User: The target is autophagy-related protein 27 (ATG27) from Vanderwaltozyma polyspora.

Target sequence: LKCANNRVLRKYHIDKHSAKKSVARDTPPSKTTEKWYVNPCEEHPADDIYDGCDKSDDICGIVMVDLPVFNKDPFVIKRIEATDMASFTATEESNALVLRYTGISWGQNMVAANIRYFCDKNSNEDEITSSIWANNDISIIIKGPSGCKK

Starting antibody Fv, with heavy (HC) and light (LC) chains each numbered sequentially: VH: QVQLVQSGAEVKKPGSSVKVSCKASGYTFTDYWMNWVRQAPGQGLEWIGIIWPGDSDTRYNAKFQGRVTITVDKSTTTAYMELSSLRSEDTAVYFCARLEFQGWTEAFDIWGQGTTVTVSS VL: DIQMTQSPSSLSASVGDRVTITCKASQSIRSYLNWYQQKPGKAPKFLIYKASSLQSGVPDRFSGSGSGTDFTLTISSLQPEDFATYFCQQYYSYPYTFGQGTKLEIK

In silico complex, binder last:
Amino acid sequence: LKCANNRVLRKYHIDKHSAKKSVARDTPPSKTTEKWYVNPCEEHPADDIYDGCDKSDDICGIVMVDLPVFNKDPFVIKRIEATDMASFTATEESNALVLRYTGISWGQNMVAANIRYFCDKNSNEDEITSSIWANNDISIIIKGPSGCKK
Amino acid sequence: QVQLVQSGAEVKKPGSSVKVSCKASGYTFTDYWMNWVRQAPGQGLEWIGIIWPGDSDTRYNAKFQGRVTITVDKSTTTAYMELSSLRSEDTAVYFCARLEFQGWTEAFDIWGQGTTVTVSS
Amino acid sequence: DIQMTQSPSSLSASVGDRVTITCKASQSIRSYLNWYQQKPGKAPKFLIYKASSLQSGVPDRFSGSGSGTDFTLTISSLQPEDFATYFCQQYYSYPYTFGQGTKLEIK
């Protein structure tokens, strides 16, 4: 009942949506693809989540490398999952609902994730509009109904 | 000092109603969910329902829906649970319990002392 | 409703013993499980949240583990004051549900 009973989350329509996005980046001699899945309340998992993600993940990030000069199939180099093993907080900033996850392990590194939800009353779906790394921190912006107060 | 103090024991006849009170002190009443849980003699614990004192948002266990009403009085920091159409199987100790929550966790961290309700003819 | 099944229903052990109590959920509840201790005639006392985290003031001989459907409560060195009934409780979904309890008796 994380979303239903949380003092902050209970005020928002966050319990009914998930969001996915795939981002390709050129990293010569390779190409890198990042796939993101965000579903903090577990009530509406996507039917077609990425390989290596679990429908119960709050956040799943898959980083794949493609080496086209070697004619090799893409392979996963990094999988990041925020589950109930990570620390979680929800706060309000000026025009955003903010979910912060810390203590996400990847190898010997710790990853933090900040998910900012902005209200879009004209949309029926949450959309990931930005995914930006700064060191080991990932910042994700989502626009849609989840960021709208009840 | 955080505490929940409940009203005294009740003896009731079948078909009547009971209203148990739970006085909260030592914390901000409107910042925590309040719950009601009962325990029949020699039995386990059974959740009845939950209320947010700030706006009276309530949820009930479907087993009690239609017979139970949970309310609060913010001015006296007191929660109430009223159970109607009492039957002998409603004989139990009734507890109020504060729900603490943070991040991923929710727990009944503070409990009242319990109110024994006996339903007999 | 999520059913919580504890085993054993009762248990006898000596002071100093290591004791393990199990709790099984009828579906995955991730780590959304609490443990409570209840002595006769008293309200339950909160011990462990999120399957494995000890509440402040709880002796460190108590520990919890598990996720998904299978959970354990362990008392590493049983003390006389640990005589009680222990309940698991899930908070994954409404209604909140409790295990039927495990009565721990000191030999």

All structures and effects on binding here are computed predictions, not laboratory measurements.

The first trial changes Q to S at HC position 102. What happens?

Model: It underperforms the starting design in silico. HC Q102, in CDR-H3, makes no lasting contact with the target, and the serine variant cannot be placed reliably, so the contacts offer no explanation. The starting design remains the incumbent, the best so far.

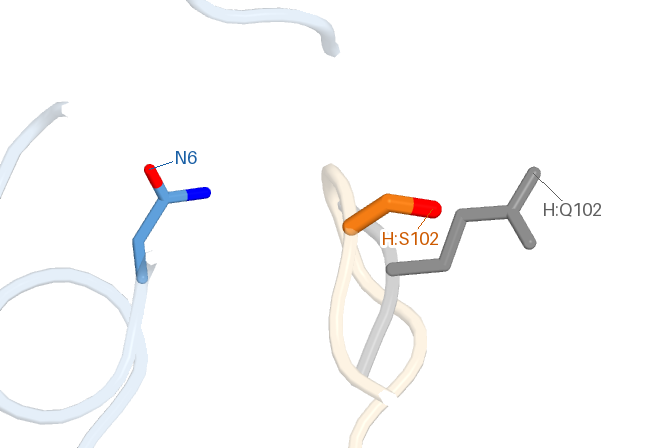
Q to S at HC position 102, with the old side chain gray, the new one orange and target N6 blue. In every panel, a dashed line is a polar contact in that particular model; only those that persist from model to model count as bonds in the text.

User: What about W to Y at HC position 52 with G to F at HC position 103?

Model: The pair is predicted to impair binding and is dropped. HC W52 rests against target R10, while HC G103 grazes target K2 and F88. The variant has no dependable pose. A smaller ring at 52 might cover R10 less well, or phenylalanine might crowd the loop, but neither change is tested alone.

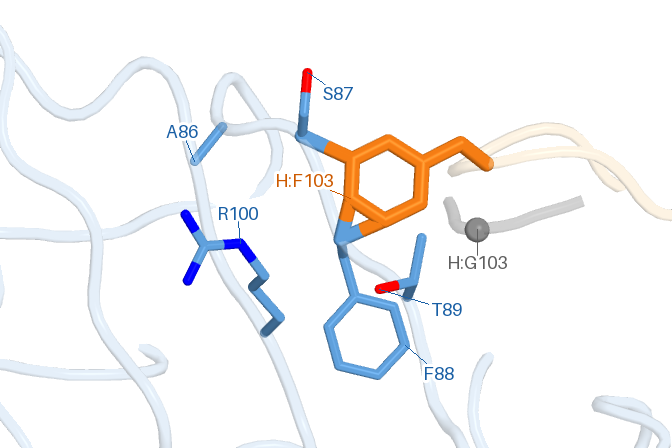
G to F at HC position 103, with target A86, S87, F88, T89 and R100.

User: And Q to E at HC position 102, R to K at LC position 30 and S to R at LC position 31?

Model: Together they are predicted to strengthen binding greatly, and this becomes the incumbent. LC S31 only brushes target D84, whereas the longer arginine packs against D84 and M85. LC K30 preserves the packing and salt bridge with target E42, and HC 102 still has no steady partner. Added reach and positive charge beside an acidic residue may help, though the credit belongs to the whole set.

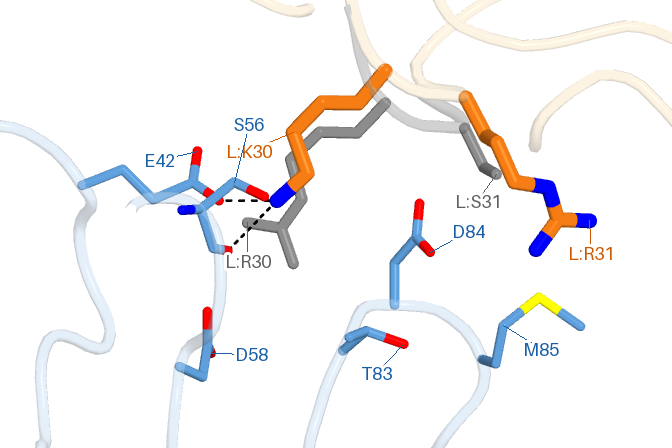
R to K at LC position 30 and S to R at LC position 31, with target residues including E42, D84 and M85.

User: How does L to M at HC position 99 fare with K to R at LC position 30?

Model: It is predicted to destabilize the complex severely, so the incumbent stays. Beforehand, HC L99 lightly touches target N5 and LC K30 pairs with target E42; afterward, no reliable pose emerges. Arginine already bridges to E42 in the starting design, so suspicion falls on the methionine, or on arginine in its new setting beside LC R31.

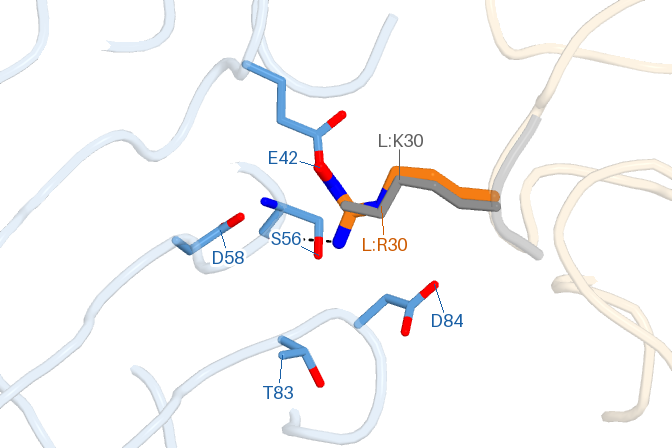
K to R at LC position 30, with target E42, S56, D58, T83 and D84.

User: What does F to V at HC position 101 do?

Model: Predicted binding is essentially unchanged, and the incumbent holds. Phenylalanine lies across target N5, N6 and R7, while valine reaches only N5. LC R31 also loses target M85, but HC W33 gains packing against target R10, and LC Y92 hydrogen-bonds to target L1 and E42. These shifts may offset one another.

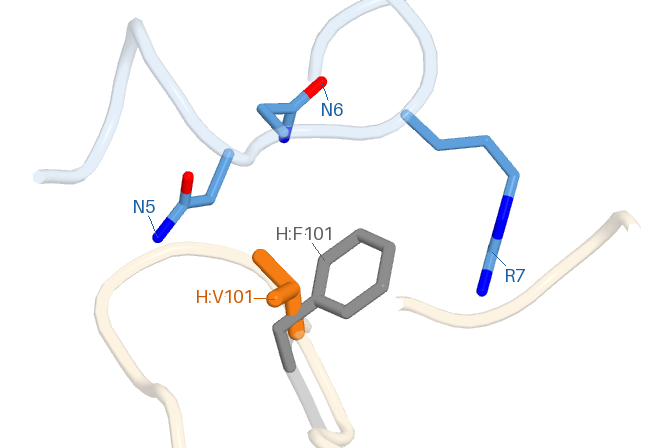
F to V at HC position 101, with target N5, N6 and R7.

User: And W to K at HC position 33?

Model: This underperforms by a wide margin in silico and is discarded. The CDR-H1 tryptophan packs against target N5 and hydrogen-bonds to its backbone. With lysine, the antibody's placement is uncertain. A flexible, charged chain probably cannot replace a rigid ring that supplies both a broad surface and a well-aimed hydrogen bond.

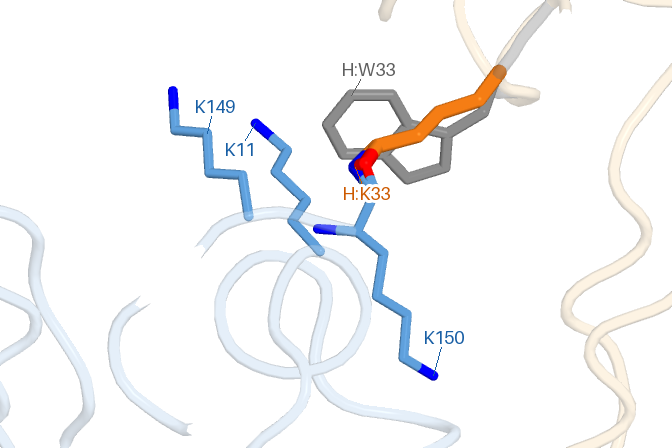
W to K at HC position 33, with the old binder overlaid on the new pose and target K11, K149 and K150 drawn.

User: What follows from I to Q at HC position 50?

Model: The change is predicted to improve binding and is carried forward. Isoleucine has no steady target contact, while glutamine just reaches target N5. Elsewhere, HC L99 packs against N5, and HC R59 and HC E106 hydrogen-bond to the backbones of target A4 and K2, respectively. An amide may suit the polar surroundings of N5 and let neighboring residues settle.

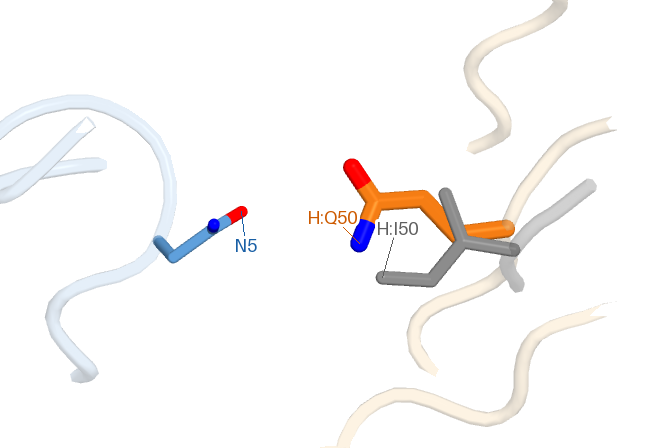
I to Q at HC position 50, with target N5.

User: Take A to G at HC position 107, I to Y at HC position 110, K to R at LC position 30 and R to S at LC position 31. What results?

Model: The combination outperforms the incumbent in silico and replaces it. LC 31 gives up the salt bridge it has by now formed with target D84, but LC R30 bridges to both E42 and D84, while losing lysine's contacts with target S56. LC Y32 gains a hydrogen bond to D84, HC W33 meets target R10, and HC E106 loses its bond to target K2.

Arginine's broad charged group may suit this pair of acids. Neither HC position steadily touches the target, but they could contribute through loop shape.

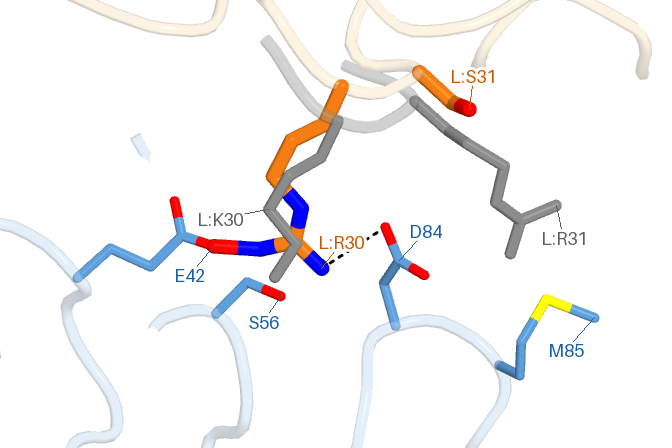
K to R at LC position 30 and R to S at LC position 31, with target E42, S56, D84 and M85.

User: What about G to Y at HC position 107, S to T at LC position 53 and Q to E at LC position 55?

Model: The variant performs about the same in silico and is not adopted. None of these positions holds a target contact before or after. Among the indirect shifts, HC E100 gains a salt bridge with target R7, while HC F101 loses R7 and LC Y91 loses its backbone bond to target L1.

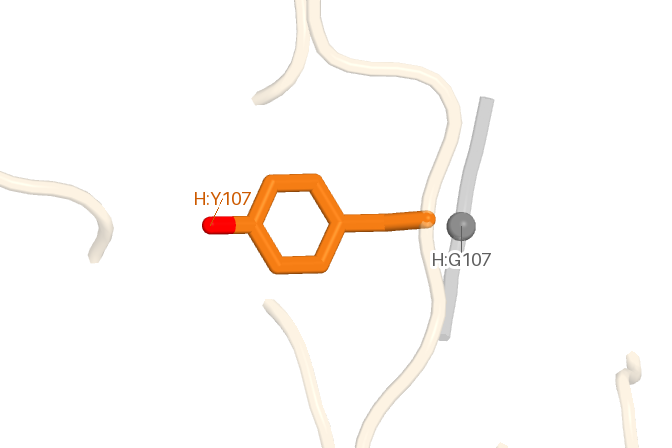
G to Y at HC position 107, with no target residue near enough to draw.

User: And F to I at HC position 101 with G to Y at HC position 107?

Model: These are predicted to weaken binding, so neither is kept. Isoleucine still packs against target N5 and N6, and its backbone hydrogen-bonds to R7, while HC 107 remains without a partner. Target R7 also gains HC Y32 and HC E100 as contacts. However, HC R59 loses its bond to target A4 and approaches the similarly charged R10, HC W33 loses R10, and HC W104 loses target D58. The losses may outweigh the gains, but the cause is unclear.

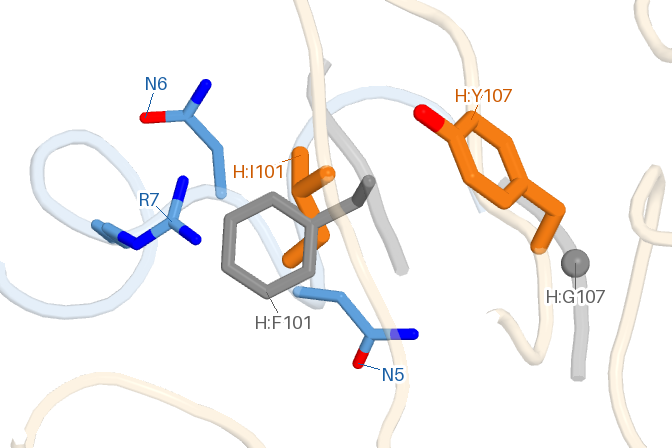
F to I at HC position 101 and G to Y at HC position 107, with target N5, N6 and R7.

User: How about three HC changes, F to V at position 101, G to A at position 107 and Y to I at position 110?

Model: Modelled binding stays about level, leaving the incumbent in place. Valine retains only target N5, and positions 107 and 110 stay out of steady contact. HC Q50 gains a hydrogen bond to N5, perhaps balancing packing lost between HC L99 and N5 and between LC Y94 and target A4.

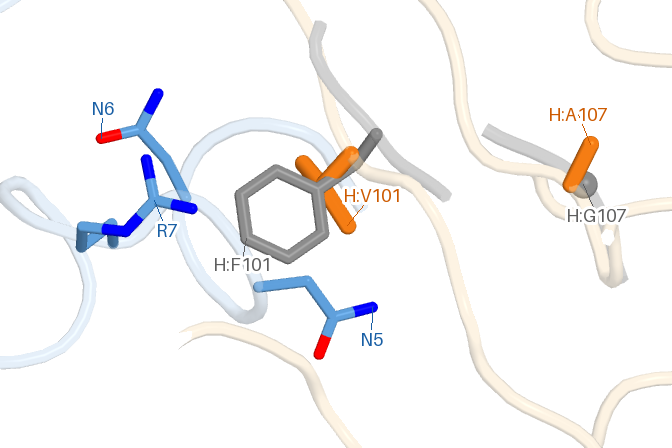
F to V at HC position 101 and G to A at HC position 107, with target N5, N6 and R7.

User: What does F to V at HC position 101 do alone on this incumbent?

Model: Again it makes little predicted difference and is not kept. Valine touches target N5 and N6 but gives up R7. Among other shifts, HC R59 gains a hydrogen bond to N5, and HC W104 trades target D58 and T83 for C3. The ring at 101 appears dispensable.

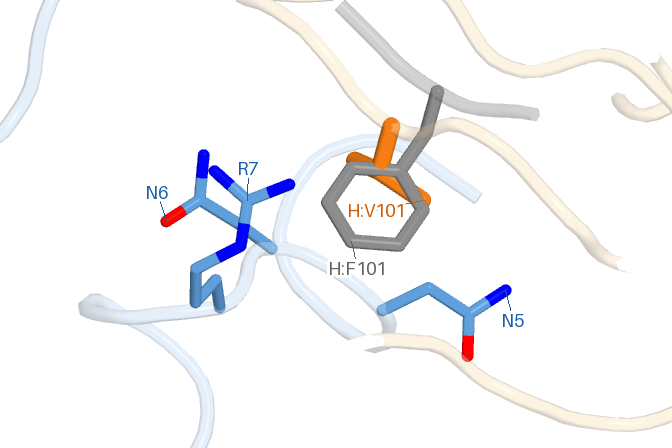
F to V at HC position 101, beside target N5, N6 and R7.

User: And W to F at HC position 104?

Model: It roughly matches the incumbent in silico, so tryptophan stays. Both rings pack against target K2, D58, T83, D84, F88 and Y101. Phenylalanine lacks the indole NH and loses the hydrogen bond to the target A86 backbone. That bond may be expendable, or offset by new contacts from LC R30 to target D84 and LC Y92 to target E42.

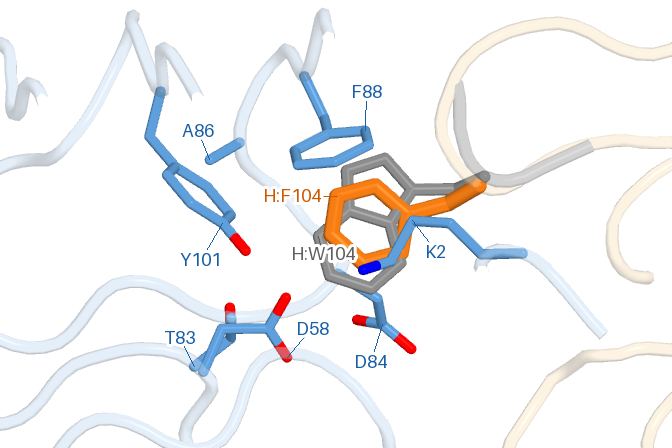
W to F at HC position 104, with target K2, D58, T83, D84, A86, F88 and Y101.

User: What if F to V at HC position 101 and W to F at HC position 104 come together?

Model: They are predicted to stabilize the complex slightly, making a new incumbent. Valine keeps only target N5, and phenylalanine keeps target K2, D84, F88 and Y101 while losing D58, T83 and A86. HC Q50 gains a hydrogen bond to N5, although HC R59 nears the positive target R10. Neither change helps alone, and the contacts do not clearly explain the small joint gain.

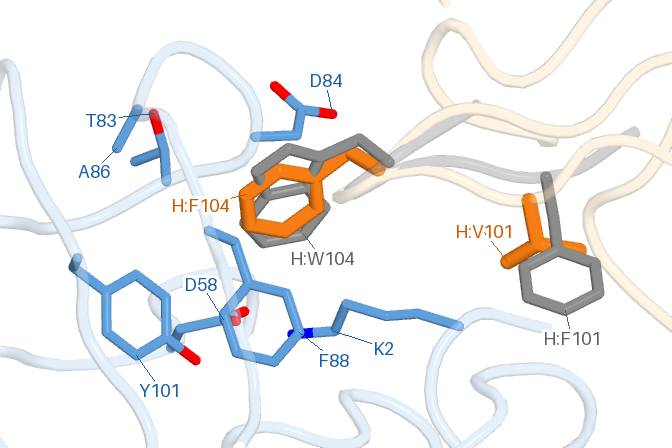
W to F at HC position 104 and F to V at HC position 101, with target residues including K2, D84, F88 and Y101.

User: How does F to R at HC position 104 fare?

Model: Predicted binding is about the same, and phenylalanine is retained. Arginine still packs against target K2, D84 and F88, adds a salt bridge with D58, and hydrogen-bonds to Y101 and the backbones of K2 and P40. Its charge sits close to that of K2, however, and LC R30 loses its bridge to target E42 and LC K50 its bond to D84. These costs plausibly cancel the gains.

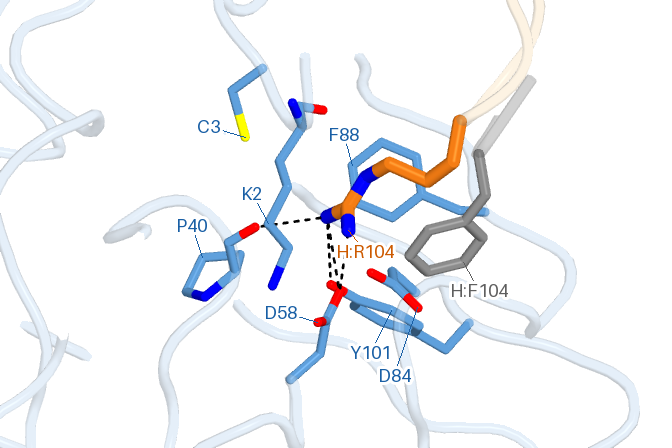
F to R at HC position 104, with target K2, C3, P40, D58, D84, F88 and Y101.

User: Which design is best overall, and what does this target want?

Model: The best is the design that introduces HC V101 and F104 together: VH: QVQLVQSGAEVKKPGSSVKVSCKASGYTFTDYWMNWVRQAPGQGLEWIGQIWPGDSDTRYNAKFQGRVTITVDKSTTTAYMELSSLRSEDTAVYFCARLEVEGFTEGFDYWGQGTTVTVSS VL: DIQMTQSPSSLSASVGDRVTITCKASQSIRSYLNWYQQKPGKAPKFLIYKASSLQSGVPDRFSGSGSGTDFTLTISSLQPEDFATYFCQQYYSYPYTFGQGTKLEIK

It far outperforms the start in silico, with a confidently modelled interface. It also carries HC Q50, E102, G107 and Y110, while the LC is back to its starting sequence.

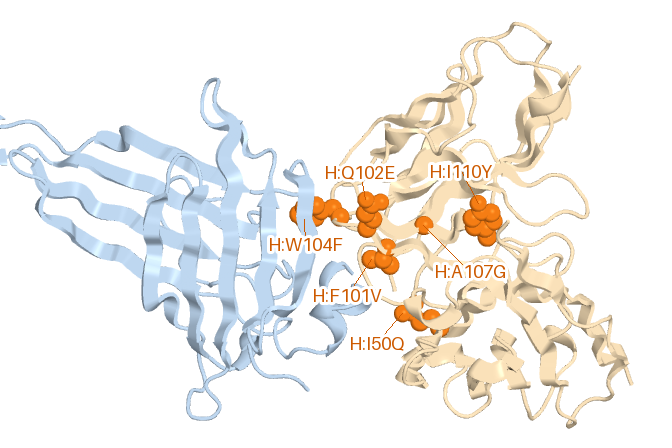
The whole final complex, with the target pale blue, the binder pale orange and side chains that differ from the start as orange spheres.

The predictions favor surrounding target N5 with packing from HC W33, L99 and V101 and hydrogen bonds from HC W33, Q50 and E106 and LC Y94 and Y96. Those tyrosines also cover target L1. Charges are complementary: HC D55 and D57 meet target R10 alongside the HC W52 ring, a basic residue at LC 30 meets target E42, and LC Y32 and K50 hydrogen-bond to target D84. Many of these positions are never varied, so their support comes from modelled contacts alone.

At HC 104, a large side chain fits against target K2, D84 and F88, with tryptophan, phenylalanine and arginine all tolerated. The predictions argue most directly against lysine at HC 33 and serine at HC 102. HC Y52, M99, I101 and F103 also warrant caution, though each underperforms only as part of a combination and is never tried alone.